Stepwise mutation of a nanobody against TusB

The target was the sulfurtransferase complex subunit TusB from Idiomarina.

Target sequence: MNTLHWVRDNSLSAWLEMHSHLLGQDDAFLVSEQALKTLPDSSPVAQTIYARKSDIESSKATEPSYLVVKSDAEWVELVLSFQQQMTW

Starting nanobody, numbered sequentially along its chain: ELQLVESGGGLVQAGGSLTVSCAASGFTMSNNHMGWSRQAPGKERELVAAILADGSKTYADTVKGRFTISRDNAKNTLYLQMNSLKPEDTAMYYCAKIDFDSDELTLYWGQGTQVTVSG

All structures and binding changes described here were computational predictions, not measurements.

Step 1. The nanobody mutations A50Y in CDR2 and L107S in CDR3 together weakened the modelled interaction. Ala50 had only grazed target Val76 and Leu80, whereas Leu107 had rested against target Val79, Leu80 and Gln85. The variant could not be placed reliably on TusB. Crowding by tyrosine and loss of hydrophobic contact with serine were both plausible, but could not be separated. The starting sequence remained the working design.

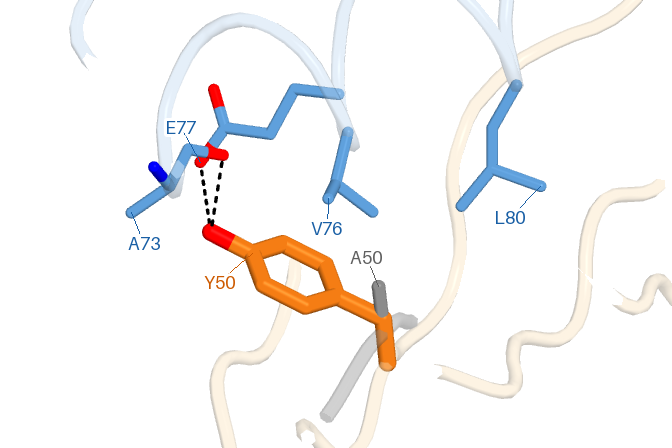
The A50Y site, with the old side chain in gray, the new one in orange, and target Ala73, Val76, Glu77 and Leu80 in blue. Only one of the repeated predictions is pictured each time, with dashes for its possible hydrogen bonds; a bond that most other predictions lack is treated as absent in the text.

Step 2. F100Y in CDR3 was predicted to be tolerated, without a clear gain. Like phenylalanine, tyrosine lay against target Trp6, Arg52 and Trp75, and it added a hydrogen bond to Arg52. Binder Trp109 also gained contact with target Leu80. The shared aromatic ring appeared to matter more than the extra hydroxyl, and the mutation was not kept.

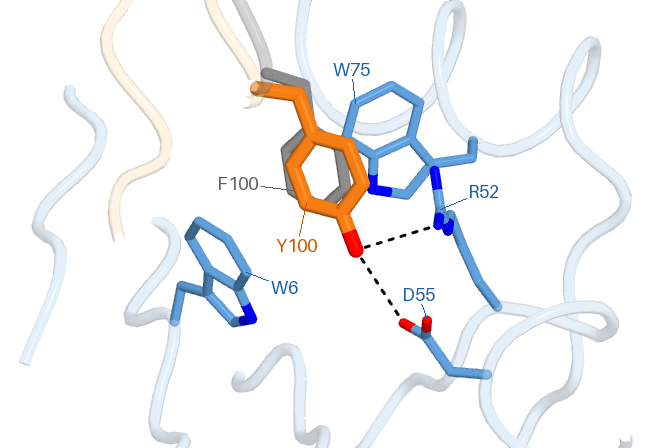
F100Y beside target Trp6, Arg52, Asp55 and Trp75.

Step 3. Combining F100Y with E104G, also in CDR3, left the modelled interaction about the same. Tyr100 contacted target Trp6 and Trp75 but not Arg52, and binder Asp103 lost its backbone hydrogen bond to target Arg8. Position 104 only brushed target Trp6, Arg8 and Thr87 with either residue, suggesting that the glutamate contributed little. Neither mutation was retained.

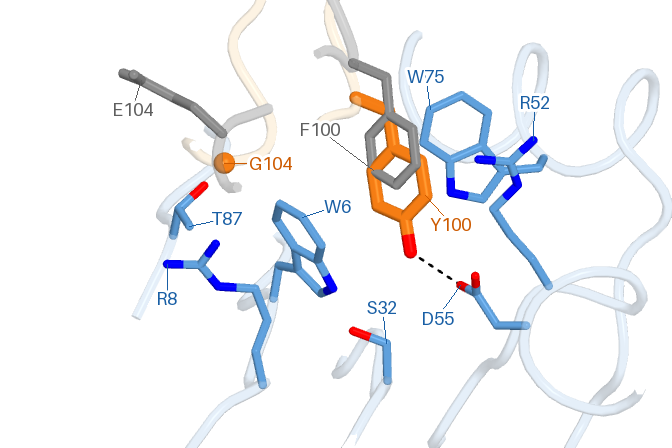
F100Y and E104G among target residues including Trp6, Arg8, Arg52, Trp75 and Thr87.

Step 4. L105V in CDR3 was predicted to be damaging. Leu105 had nestled among target Trp6, Trp75, Val79 and Gln85 while making a backbone hydrogen bond to Thr87. No dependable binding geometry emerged for the variant. Valine is also hydrophobic, but its shorter, β-branched side chain may have failed to fill this largely nonpolar site. Leucine stayed.

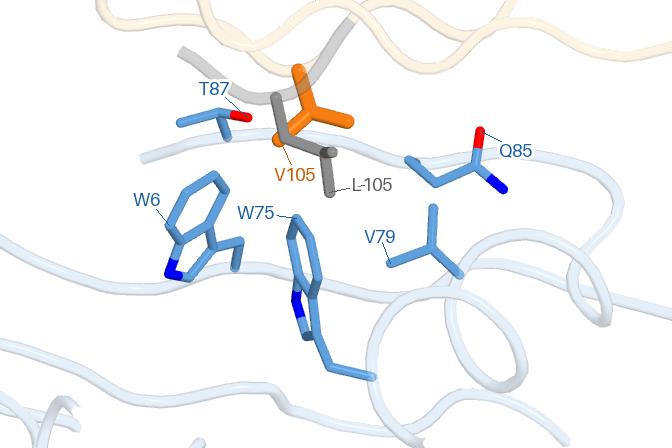
L105V with target Trp6, Trp75, Val79, Gln85 and Thr87.

Step 5. With L52T in CDR2, the modelled interaction got stronger. Leucine had contacted target Asp72, Ala73 and Val76, whereas threonine contacted only Ala73 in this model. Binder Thr58 lost its hydrogen bond to target Glu77 but gained contact with Ala73, and framework Arg45 gained a backbone hydrogen bond to target Gln83. A smaller, polar residue may have sat more comfortably near the acidic Asp72, although the benefit could also have come from the adjustments elsewhere. L52T entered the working design.

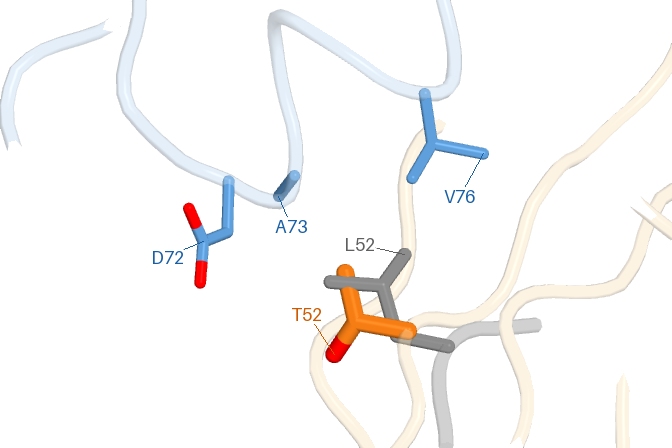
L52T next to target Asp72, Ala73 and Val76.

Step 6. T58Y in CDR2 made the modelled interaction much weaker. Thr58 had leaned on Ala73 and Glu77 of the target helix, and the tyrosine variant had no reliable placement. A bulky, rigid ring may have been hard to accommodate against this helical surface. The mutation was discarded.

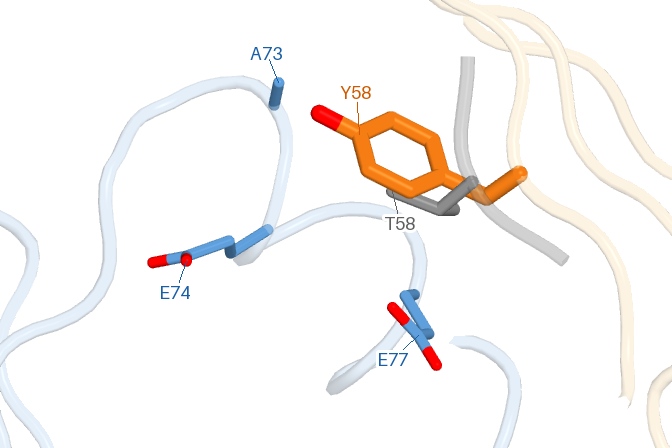
T58Y near target Ala73, Glu74 and Glu77.

Step 7. The CDR3 mutation D101T was predicted to be neutral. Both residues made only marginal contact with target Trp6, consistent with the charge mattering little here. Binder Leu107 lost contact with target Val79 at no evident cost. The working design was unchanged.

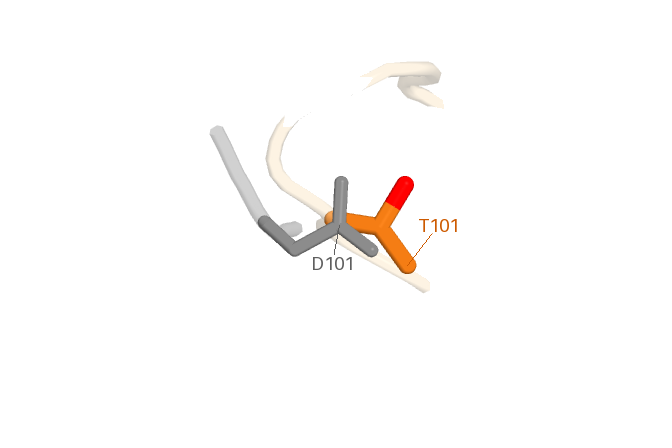
The D101T site, with no target residue near enough to be drawn.

Step 8. When T58D was paired with F100Y, the modelled interaction got weaker. In place of threonine's contacts with target Ala73 and Glu77, Asp58 brought a negative charge close to that of Glu77. Tyr100 preserved the contacts with target Trp6, Arg52 and Trp75 and hydrogen-bonded to Asp55. Because F100Y had been tolerated earlier, repulsion at position 58 was the likelier cause, although T58D was not tested alone. The pair was dropped.

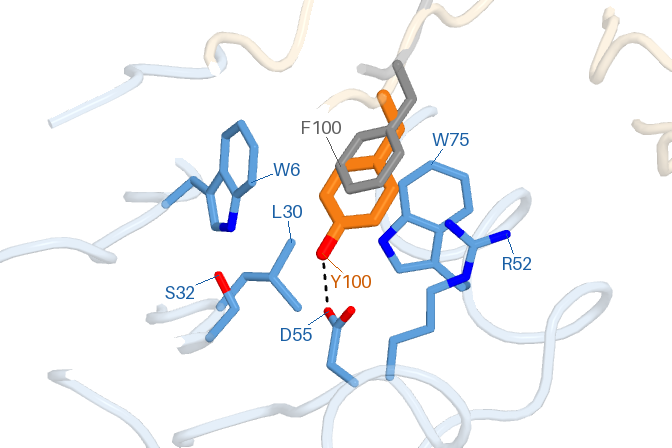
F100Y among target residues including Trp6, Arg52, Asp55 and Trp75.

Step 9. T58R was predicted to be advantageous. Arginine maintained threonine's contacts with target Ala73 and Glu77 and added a salt bridge to Glu77. Its flexible, positively charged side chain probably suited this acidic spot in a way that neither aspartate nor tyrosine could. Arg58 was carried forward.

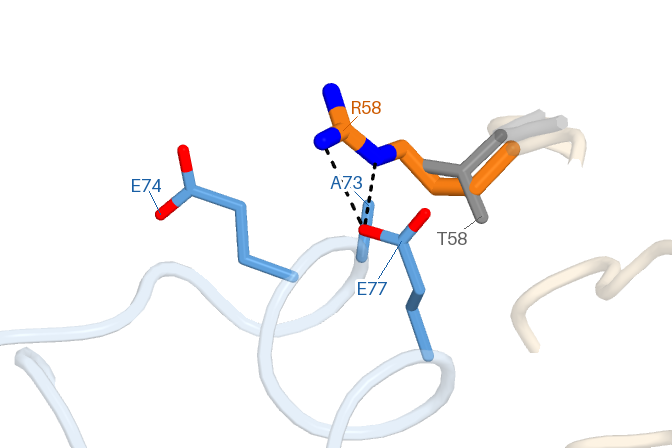
T58R alongside target Ala73, Glu74 and Glu77.

Step 10. T52F and R58H together greatly weakened the modelled interaction. In the working design, Thr52 touched target Ala73 and Val76, and Arg58 paired with target Glu77. The variant's position on TusB was uncertain. Histidine, shorter and mostly uncharged, would be unlikely to preserve the salt bridge, and phenylalanine may have crowded the helix, but neither effect was isolated. Both mutations were rejected.

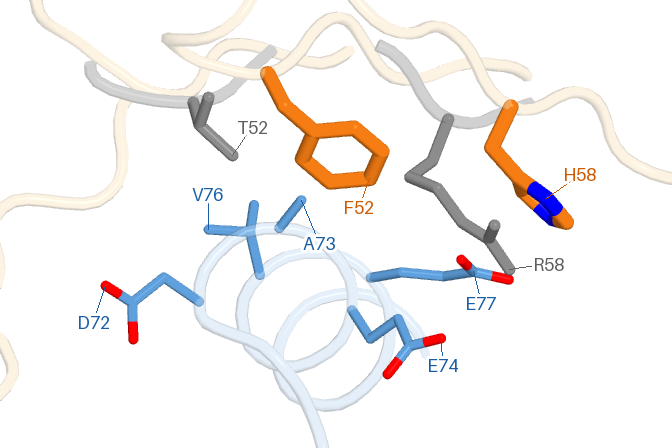
T52F and R58H with target Asp72, Ala73, Glu74, Val76 and Glu77.

Step 11. S56I in CDR2 made no appreciable difference to the modelled interaction. Isoleucine settled against target Ala73, which serine had scarcely reached. This added nonpolar contact apparently offered little, and Ser56 was retained.

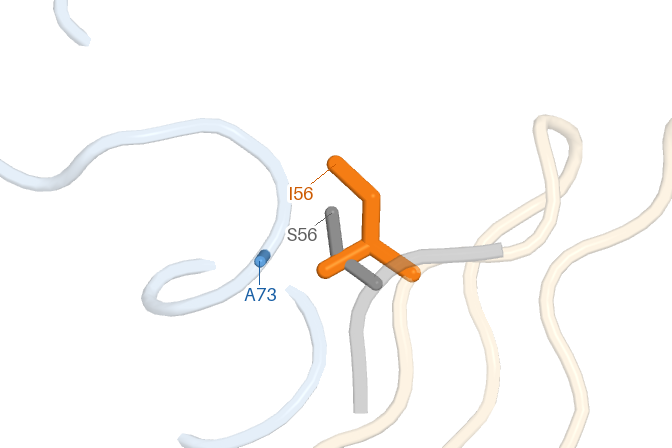
S56I beside target Ala73.

Step 12. L107D was predicted to be severely damaging. Leu107 had lain against target Leu80 and Gln85, and the variant yielded no trustworthy complex. Aspartate would remove hydrophobic contact and put a charge beside Leu80, where shedding its surrounding water would probably be costly. The mutation was not adopted.

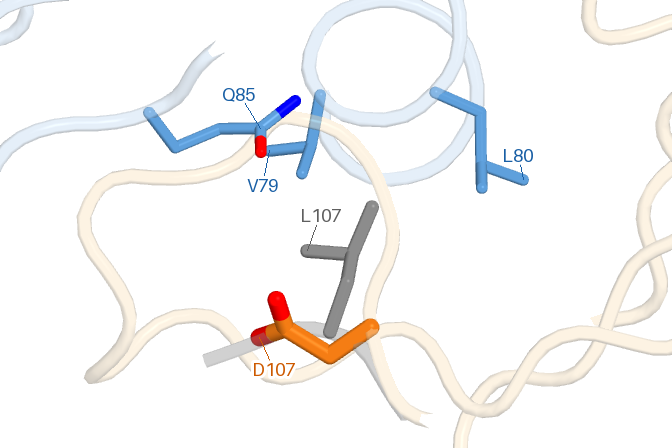
L107D overlaid on the earlier design's pose, with target Val79, Leu80 and Gln85.

Step 13. The modelled interaction became much weaker with E104Y and L105S. Glu104 had been peripheral, near target Trp6 and Thr87, while Leu105 had occupied the site formed by target Trp6, Trp75, Val79 and Gln85. The new contacts could not be assigned reliably. Given the result for L105V, loss of leucine was the more plausible cause, though a contribution from Tyr104 was not excluded. Neither mutation was kept.

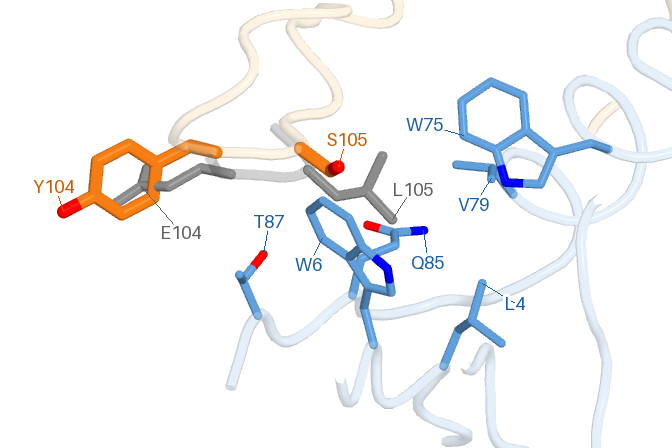
L105S and E104Y overlaid on the earlier design's pose, with target Leu4, Trp6, Trp75, Val79, Gln85 and Thr87.

Step 14. The CDR3 pair I98L and E104S strengthened the modelled interaction. Leu98 kept isoleucine's contacts with target Trp75, Val76 and Val79 but not Leu80. Ser104, like glutamate, only skimmed target Trp6 and Thr87, and binder Leu105 lost contact with target Gln85. These contacts did not explain the gain, which could not be assigned to either mutation alone. Both joined the working design.

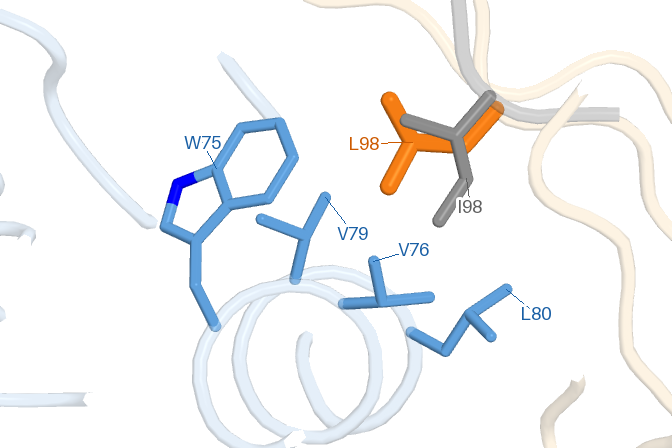
I98L against target Trp75, Val76, Val79 and Leu80.

Step 15. S102G in CDR3 was predicted to be damaging. The backbone hydrogen bond to target Arg8 was present with either residue, so the contacts offered no explanation. Glycine may have made the loop more flexible and its bound shape less favorable. Ser102 stayed.

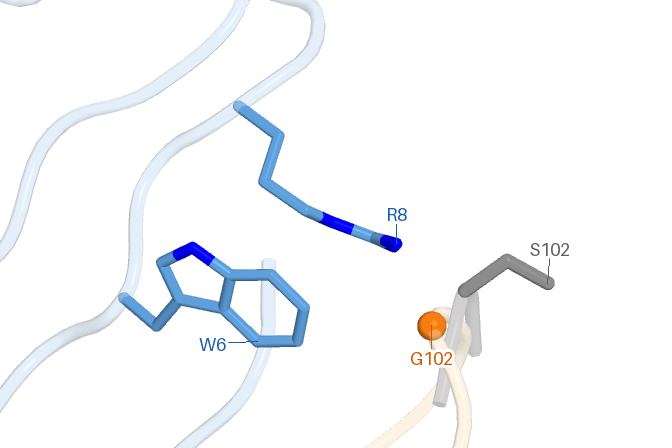
S102G near target Trp6 and Arg8.

Step 16. After L107V, the modelled interaction was stronger. Valine retained leucine's contacts with target Leu80 and Gln85, and binder Leu98 gained contact with Leu80. Unlike serine or aspartate, valine kept this position hydrophobic, and its smaller size may have let CDR3 fit more closely against the helix. Val107 was adopted.

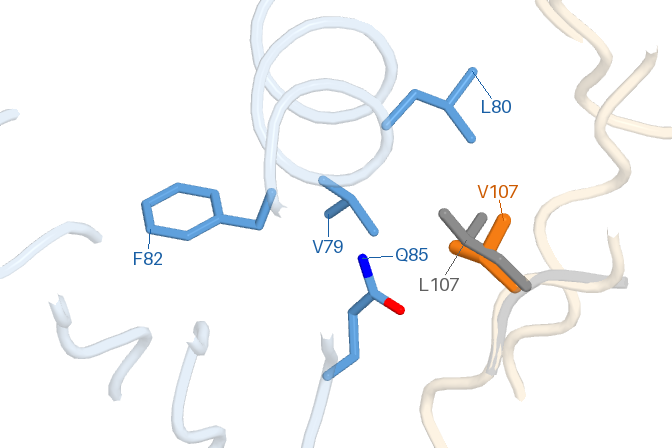
L107V with target Val79, Leu80, Phe82 and Gln85.

Step 17. G35S in CDR1, combined with D101L, was predicted to be highly damaging. As before, position 35 only grazed target Leu80 and position 101 only grazed target Trp6. Binder Leu98 lost its contact with Leu80, while framework Glu44 gained one with target Gln83. These modest shifts did not account for so large an effect. A side chain at 35 may have disturbed nearby packing, but Leu101 could also have contributed. The working design was unchanged.

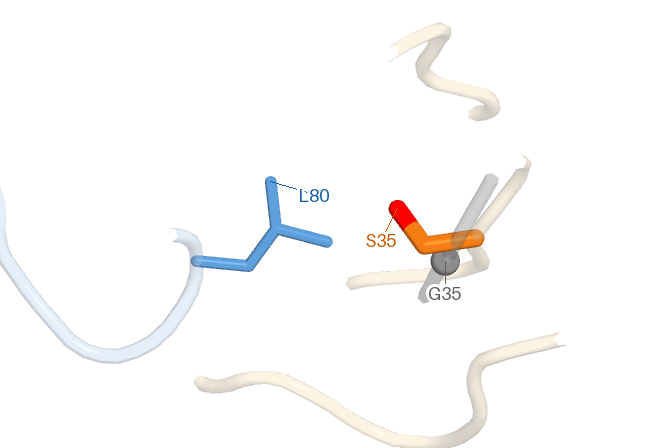
G35S beside target Leu80.

Step 18. G35Q alone left the modelled interaction far weaker. Gly35 had been just within reach of target Leu80, and the variant had no well-defined binding geometry. Together with the preceding step, this suggested that there was little room for a side chain at position 35. Glycine was retained.

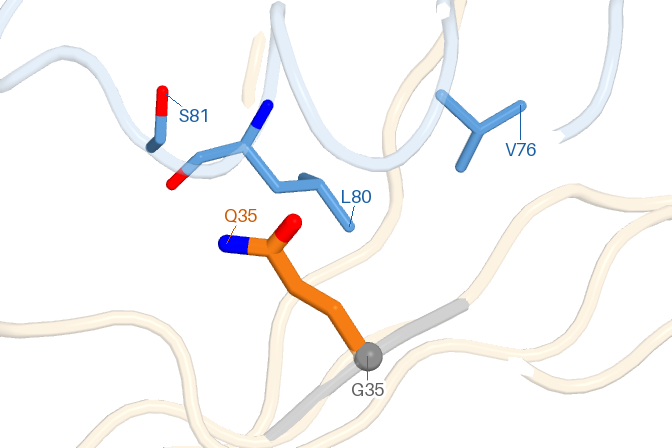
G35Q overlaid on the earlier design's pose, with target Val76, Leu80 and Ser81.

The best design overall was that of step 16, carrying L52T, T58R, I98L, E104S and L107V. Its modelled interaction was much stronger than that of the starting nanobody, and its interface was predicted with confidence.

Final sequence: ELQLVESGGGLVQAGGSLTVSCAASGFTMSNNHMGWSRQAPGKERELVAAITADGSKRYADTVKGRFTISRDNAKNTLYLQMNSLKPEDTAMYYCAKLDFDSDSLTVYWGQGTQVTVSG

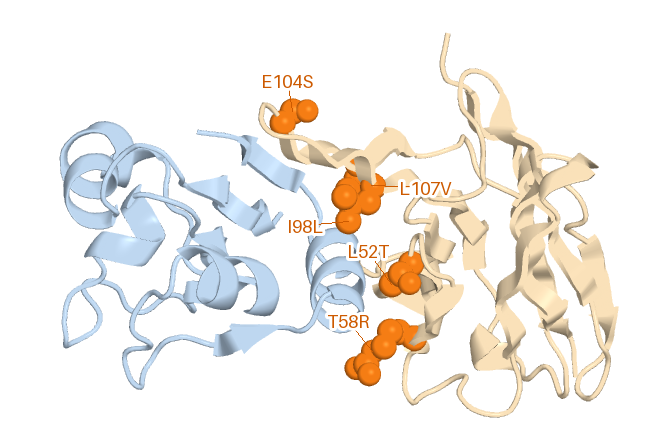
The whole final complex, with TusB in pale blue, the nanobody in pale orange and the side chains that differ from the start as orange spheres.

Overall, the predictions favored a binder that covered target Trp6 and the helical face of Trp75, Val76, Val79 and Leu80 with well-fitted hydrophobic side chains. In CDR3, this meant an aliphatic residue at 98, an aromatic ring at 100, leucine at 105 and a compact nonpolar residue at 107. In CDR2, they favored a small residue, threonine, at 52 and arginine at 58 to pair with target Glu77. Binder His33 and Leu47 added contacts along the helix, while binder Arg45, Ser102 and Leu105 made backbone hydrogen bonds with target Gln83, Arg8 and Thr87, respectively.

The predictions disfavored shortening binder Leu105, placing aspartate at 107 or tyrosine at 58, introducing glycine at 102 and enlarging Gly35. Aspartate or histidine at 58, phenylalanine at 52, leucine at 101 and serine at 107 were also suspect, although each was seen only alongside another mutation. Extra contacts from Ile56 or Tyr100 brought no predicted benefit.